Substitutions in a minibinder against guanylate kinase

The target was guanylate kinase from Opisthokonta.

Target sequence: MSSAASLRPIVISGPSGTGKSTLLKRLFDEYPDTFGFSVSHTTRKPRPGEEDGKAYHFVSRDAFKELIDQNGFVEHAEFSKNLYGTSVKAIQDVAGQGRRCVLDIDSQGVKLIKANHAHLKPIYVFLSPPSLASLRTRLSGRGTESEDSLRSRLEASKGEIEYARTGAYDTVIVNDDLDKAYQKLKAVAVEDRLEADSKVPPMDEDPAELAANA

Starting minibinder sequence: MKYTEKEKQFLRESLVMKLSRSYLQYKEEGKPDEFLIMLQEQFGGISPEDIFENFDIEDIVDKLLDKIL

In silico complex, binder last:
């Protein structure tokens, strides 16, 4: 594989309920040696038995902040007084091992990577539900949610879909048939077949707009 | 379905970023999203602030991971 695309990280996005983890697990099982994951940085102290460089790079708060200042993270967050981050170097180290780095990142993270780390040349893949009705069904599957909470989740997921409609992603995969969606994911992630722009299919926006007007 | 330890760590890391954004949105808007609601249920209904201040990220994420795997 001599194409420049063979070392590009793949960024997978898509709202909750699209079968993303199922598709990725299938991909990792079929290709156990093809993909890799970046080792994140944290300021959390290692637990007994944890080794530096396995689950995390354990660093001081000062060292972490120095990397922030150097634009060294594609994403970082503070959580319960500890910092966590995905570094540019960790992504590149996976490629250096001859593996394609896989990242699961939402639209906000995609915007940041495009703005600050375009040099990584990720392959951006969006997993779309087949319809808003299907998405609503999957998001309400537990039956314990308030109507306000369900509405907030649907609005967030709609935001992810609207961003995909801007053409931000190299490939859009609609998961209405798991096997067909998987073959498309494999074509992109393993065979470097970036199809001509895939459009987000028409959502059932008219039913959603009609429901909103009712 | 058997996830390797590396695959579980991958899923944990992706959830860290999503939870951080969910918490920020909750603080701005006052309404928890799907992830925070599921998390509150797993901790007996205590506030997101109390969960995020009193538990390690790994414990928080593992509770959610069991729900979505």

All structures and binding effects described here were computed rather than measured, and would need confirming by experiment.

The first trial made the substitution M17I in the binder's first helix. Put simply, it was predicted to make the binder stick more tightly than the starting design. Met17 had rested against the target's Glu75 and His76, and Ile17 kept both while also reaching Tyr84. The branched side chain may have fitted well against that aromatic ring, and M17I was carried forward.

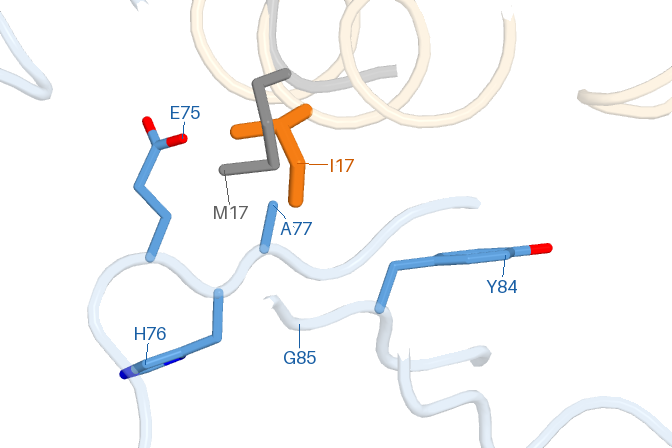
M17I, with the old side chain in gray, the new one in orange and target residues Glu75, His76, Ala77, Tyr84 and Gly85 in blue. Only one of the repeated predictions is pictured each time, with dashes for its possible hydrogen bonds; the discussion ignores those that don't recur across predictions.

The binder with R12K, E13F and E58D was expected to bind less avidly than the best design so far. Its Phe13 lay against the target's Gly85 and Thr86, giving up glutamate's hydrogen bond to Ser40. The shorter Asp58 kept a salt bridge to target Arg44 but lost the one to Arg47, while binder Lys12 only grazed target Tyr56. The lost polar contacts may have mattered, but no single substitution could be blamed.

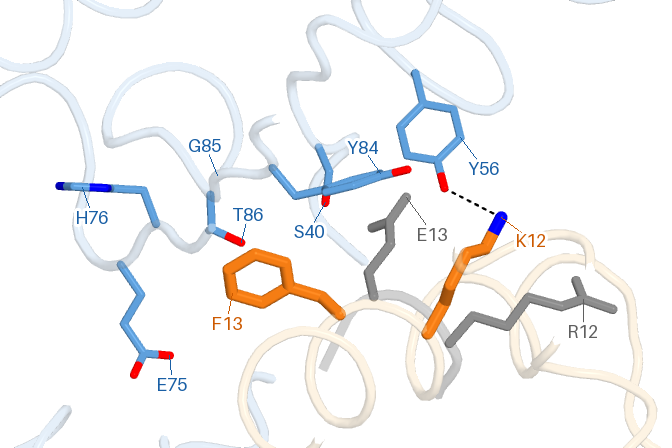
E13F and R12K, with target residues including Ser40, Tyr56, Gly85 and Thr86.

The combination of K2L, Q9L and F10Y was predicted to be a large setback. Binder positions 2 and 9 kept their contacts, but Tyr10 no longer touched the target's Val102 and Leu103 as Phe10 had, although it reached Leu24. A hydroxyl group may have suited this largely nonpolar patch poorly, though F10Y was not tested alone.

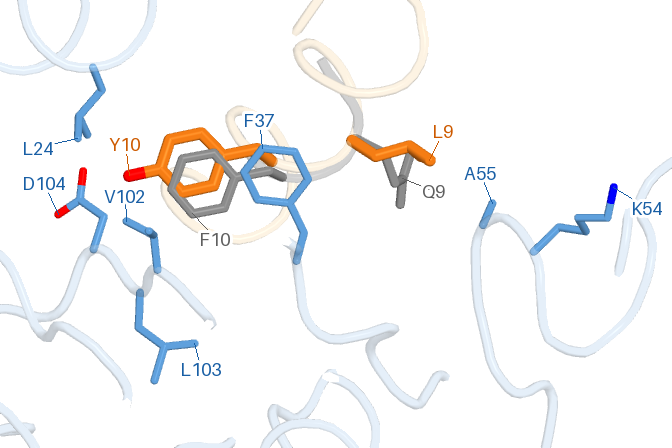
F10Y and Q9L, with target residues including Leu24, Phe37, Ala55, Val102 and Leu103.

Carrying E7D, the binder formed a modelled interaction weaker than that of the best design so far. Its Glu7 had both paired with the target's Lys25 and leaned on Phe28 and Phe37. Aspartate preserved the salt bridge but touched neither ring, which suggested that length mattered here as well as charge.

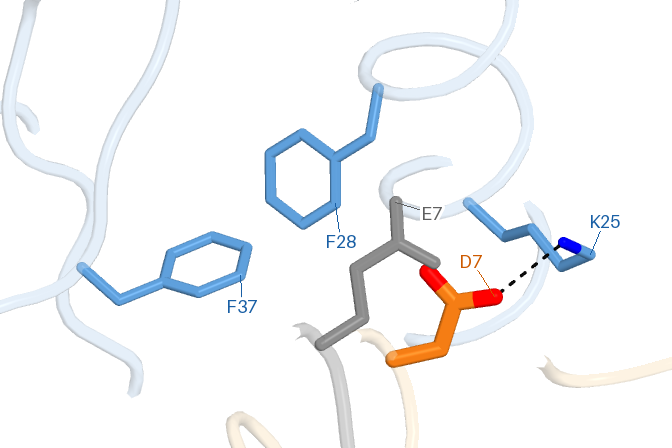
E7D, with target residues Lys25, Phe28 and Phe37.

E34L, in the binder's second helix, was predicted to loosen its hold on the target. Leucine stayed against the target's Arg153 but could not replace glutamate's hydrogen bond to Ser16. The substitution probably surrendered a useful polar contact without finding a new nonpolar partner.

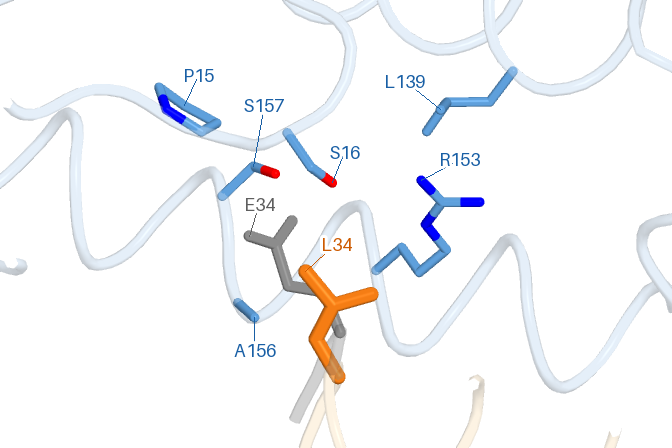
E34L, with target residues including Ser16 and Arg153.

With Q9L alone, the binder was expected to bind less avidly than the best design so far. Glutamine and leucine both sat against the target's Ala55, so the local contacts did not explain the result. Farther away, binder Ile60 lost touch with target Phe79.

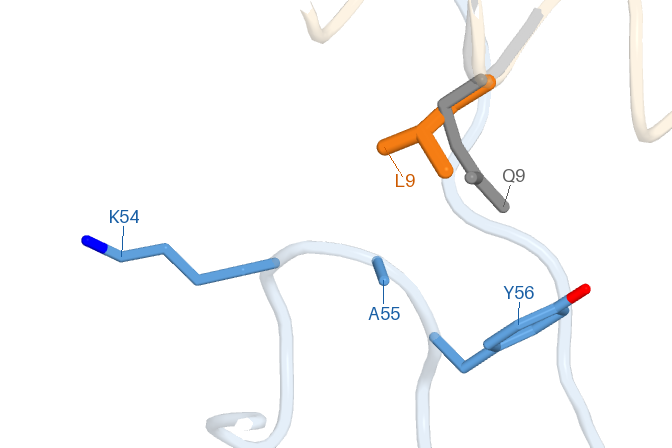
Q9L, with target residues Lys54, Ala55 and Tyr56.

The trial combining S14F, K18R and I37A was computed to be a major setback. The binder's Phe14 and Arg18 kept their predecessors' contacts with target Asp104, but brought more bulk to that spot. In the second helix, Ala37 lost the contacts that isoleucine had made with the target's Ser149 and Ser152. Crowding in one place and a gap in another were both plausible causes.

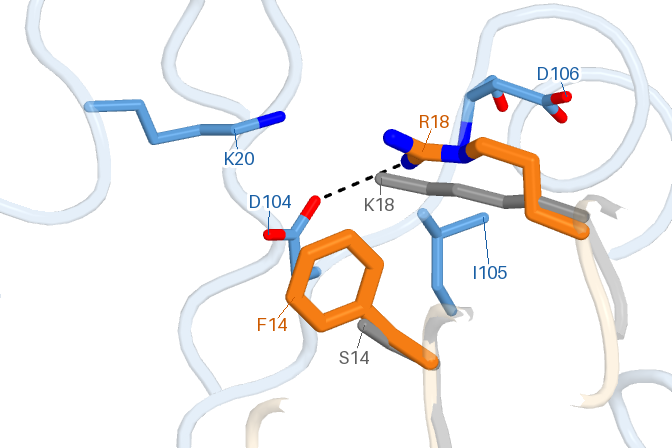
K18R and S14F, with target residues Lys20, Asp104, Ile105 and Asp106.

Carrying R12K, I17M and L64I, the binder formed a predicted interaction stronger than that of the best design so far. The restored Met17 touched the target's Ala77 and Gly85 as well as Glu75, His76 and Tyr84, and binder Ser14 gained hydrogen bonds to target Asp104. Binder Lys12 sat near the like charge of target Arg47, and binder position 64 still made no lasting contact. Since isoleucine had earlier outperformed methionine, the preference at position 17 may have depended on its surroundings, or the gain may have come from the other substitutions. All three were carried forward.

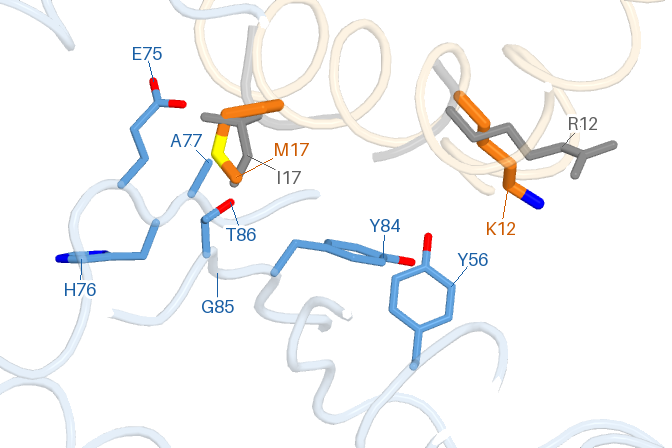
I17M and R12K, with target residues including Tyr56, Glu75, His76, Ala77, Tyr84 and Gly85.

Together, E13F, V16I and E58D were predicted to make this binder stick less tightly. Its Phe13 spread over the target's Ser40, Tyr56, Tyr84 and Gly85 but lacked the hydrogen bond to Ser40. Binder Ile16 stayed on target Tyr84, and binder Asp58 still paired with target Arg44. The binder's Ser14 also lost its hydrogen bonds to target Asp104, so the added packing apparently did not repay the polar losses.

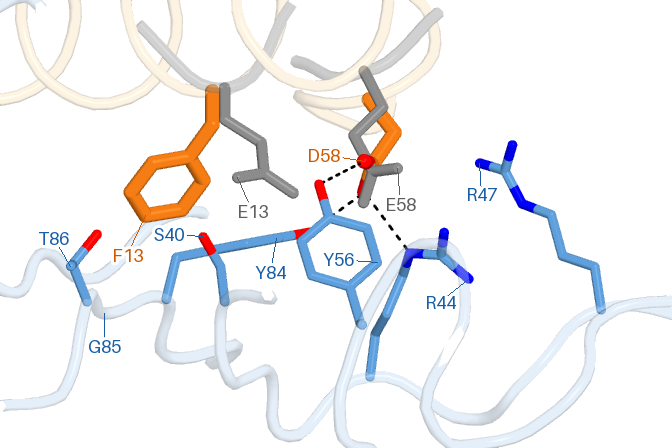
E58D and E13F, with target residues including Ser40, Arg44, Tyr56 and Tyr84.

The binder with only E13F was expected to bind less avidly than the best design so far. The ring again touched more of the target than glutamate had, at the cost of the hydrogen bond to target Ser40, and binder Lys18 lost its salt bridge to target Asp104. With the substitution isolated, the likeliest reading was that this hydroxyl-lined site preferred a hydrogen-bond acceptor to a large nonpolar group.

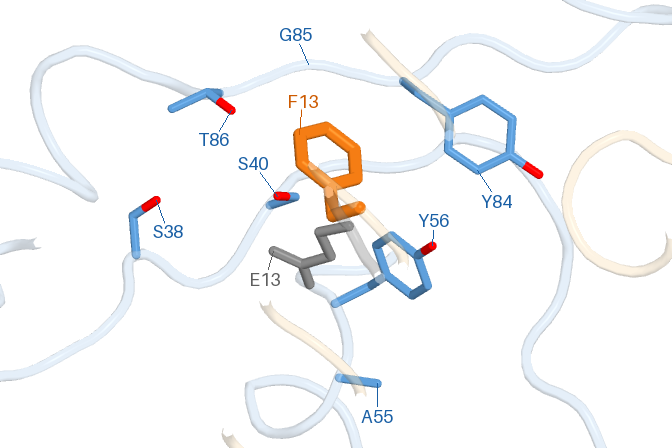
E13F, with target residues including Ser40, Tyr56, Tyr84 and Gly85.

D62Y, in the binder's fourth helix, was predicted to be a large step backward. Both side chains only brushed the target's Arg47, so the direct contacts did not account for the size of the effect. Removing a negative charge near that arginine may have weakened a longer-range attraction.

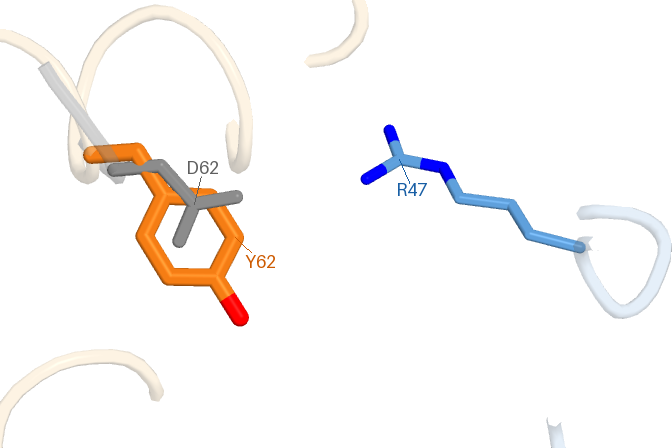
D62Y, with target residue Arg47.

With E13F, R21K and E58D, the binder's computed interaction was far weaker than that of the best design so far. Its Arg21 had formed salt bridges to the target's Glu75 and Asp106, whereas lysine, lacking the broad guanidinium group, held only Asp106. Binder Phe13 again forfeited the hydrogen bond to target Ser40, and binder Asp58 hydrogen-bonded to target Tyr56 instead of Tyr84. The lost salt bridge may have deepened the decline, but its share was not isolated.

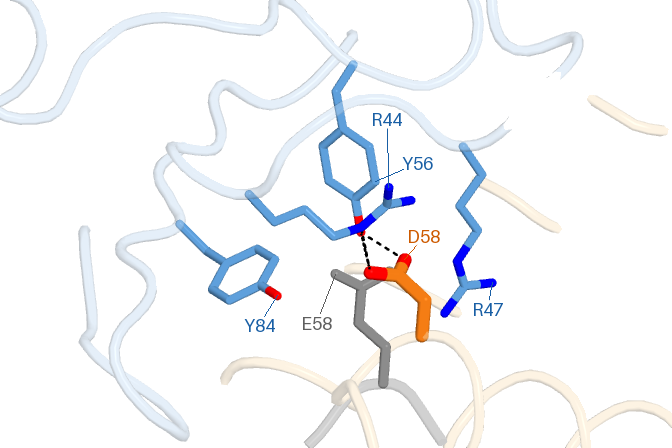
E58D, with target residues Arg44, Arg47, Tyr56 and Tyr84.

V16I alone was predicted to leave the binder sticking about as tightly as before. Valine and isoleucine both lay against the target's Tyr84, and the extra carbon seemed to be tolerated without finding a new partner. The substitution was not carried forward.

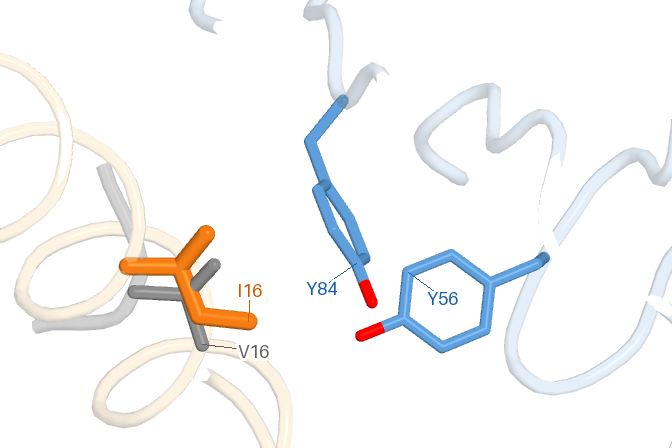
V16I, with target residues Tyr56 and Tyr84.

The binder with E13F, S22A and E58D was expected to bind far less avidly than the best design so far. Its Phe13 reached the target's Ser38 and Val39 but offered no hydrogen bond to Ser40. Its Asp58 kept the salt bridge to target Arg44 while losing hold of Tyr84, and its position 22 had no stable target contact before or after. These changes may have added up, though they did not clearly explain so large a decline.

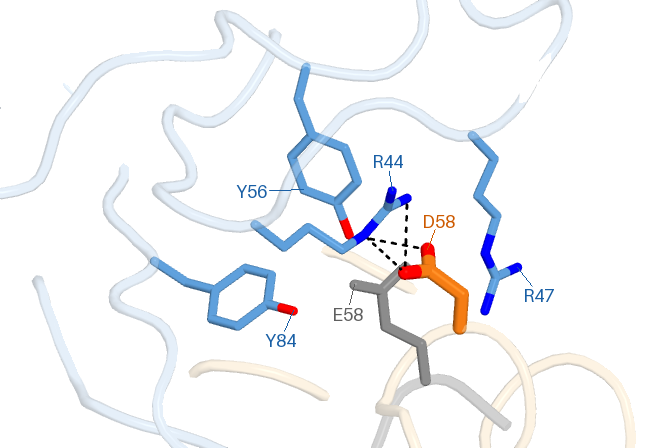
E58D, shown among the target's Arg44, Arg47, Tyr56 and Tyr84.

S22A by itself was, by prediction, a setback. Neither serine nor alanine at this first-helix position touched the target consistently, so any effect was presumably indirect. Elsewhere, binder Phe35 left target Phe79 and binder Gln42 left target Arg153, but other contacts formed, and the cause remained unclear.

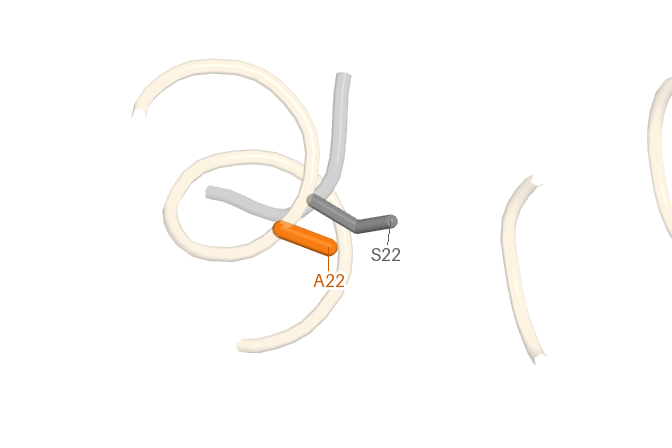
S22A, with no target residue close enough to be drawn.

Carrying Q9F, the binder formed a modelled interaction far weaker than that of the best design so far. In that design, its Gln9 had hydrogen-bonded to the backbone of target Ala55. Phenylalanine lay against the target's Val39 and Ala55 without that bond, and binder Glu13 lost contact with target Tyr56. Together with Q9L, this suggested that the position suited a polar side chain better than a hydrophobic one.

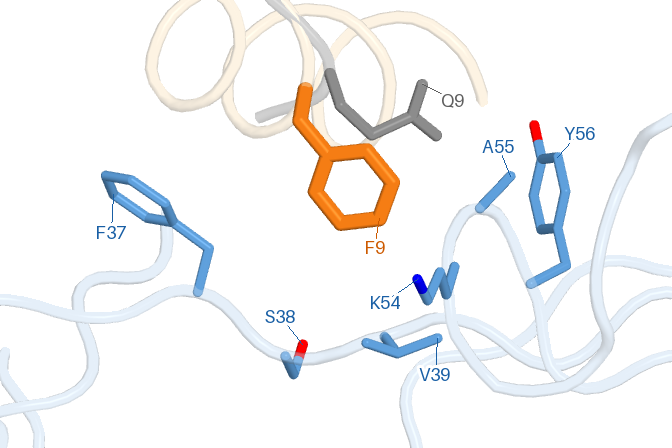
Q9F, with target residues including Val39, Ala55 and Tyr56.

The best design overall came from the trial combining R12K, I17M and L64I. Because position 17 had returned to methionine, it differed from the start only by R12K and L64I. It was predicted to bind better than the starting design, and its interface was modelled with confidence.

Final minibinder sequence: MKYTEKEKQFLKESLVMKLSRSYLQYKEEGKPDEFLIMLQEQFGGISPEDIFENFDIEDIVDKILDKIL

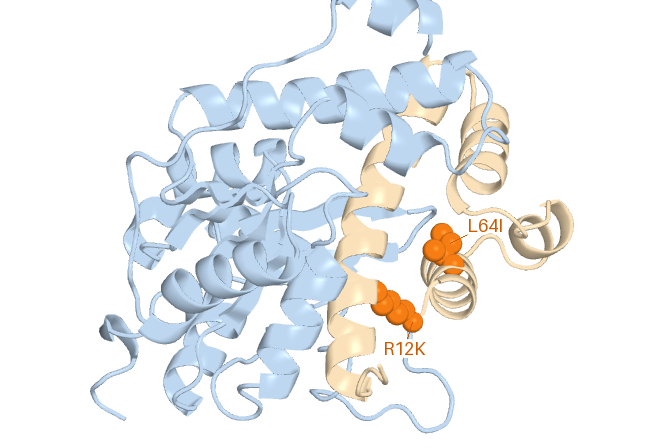
The whole final complex, with the target in pale blue, the binder in pale orange and the side chains that differ from the start as orange spheres.

The predictions favored a binder whose first helix carried most of the interface with a mixture of nonpolar and polar side chains. Its Phe10 occupied the target patch formed by Leu24, Phe28, Phe37, Val102 and Leu103. Near target Tyr84, valine or isoleucine served at binder position 16, and methionine or isoleucine at 17. Around these, the favored binder placed Glu7 against target Lys25, Gln9 against the backbone of target Ala55 and Glu13 against target Ser40. Its Ser14 and Lys18 met target Asp104, and its Arg21 spanned target Glu75 and Asp106.

Elsewhere, the binder's Tyr23, Phe35, Phe55 and Ile57 gathered around target Phe79, while its acidic Asp56, Glu58 and Asp59 faced the target's Arg44 and Arg47, although most of these positions were never varied. The predictions also favored keeping binder Ser22, Glu34 and Asp62, despite their having little direct contact in the final model. They argued against shortening the acid at position 7 and against hydrophobic replacements at positions 9, 13 and 34. F10Y, S14F, K18R, R21K, I37A and E58D fared poorly too, but were tried only in combinations, so the case against each was less certain. In these predictions, extra nonpolar contact generally did not make up for a lost hydrogen bond.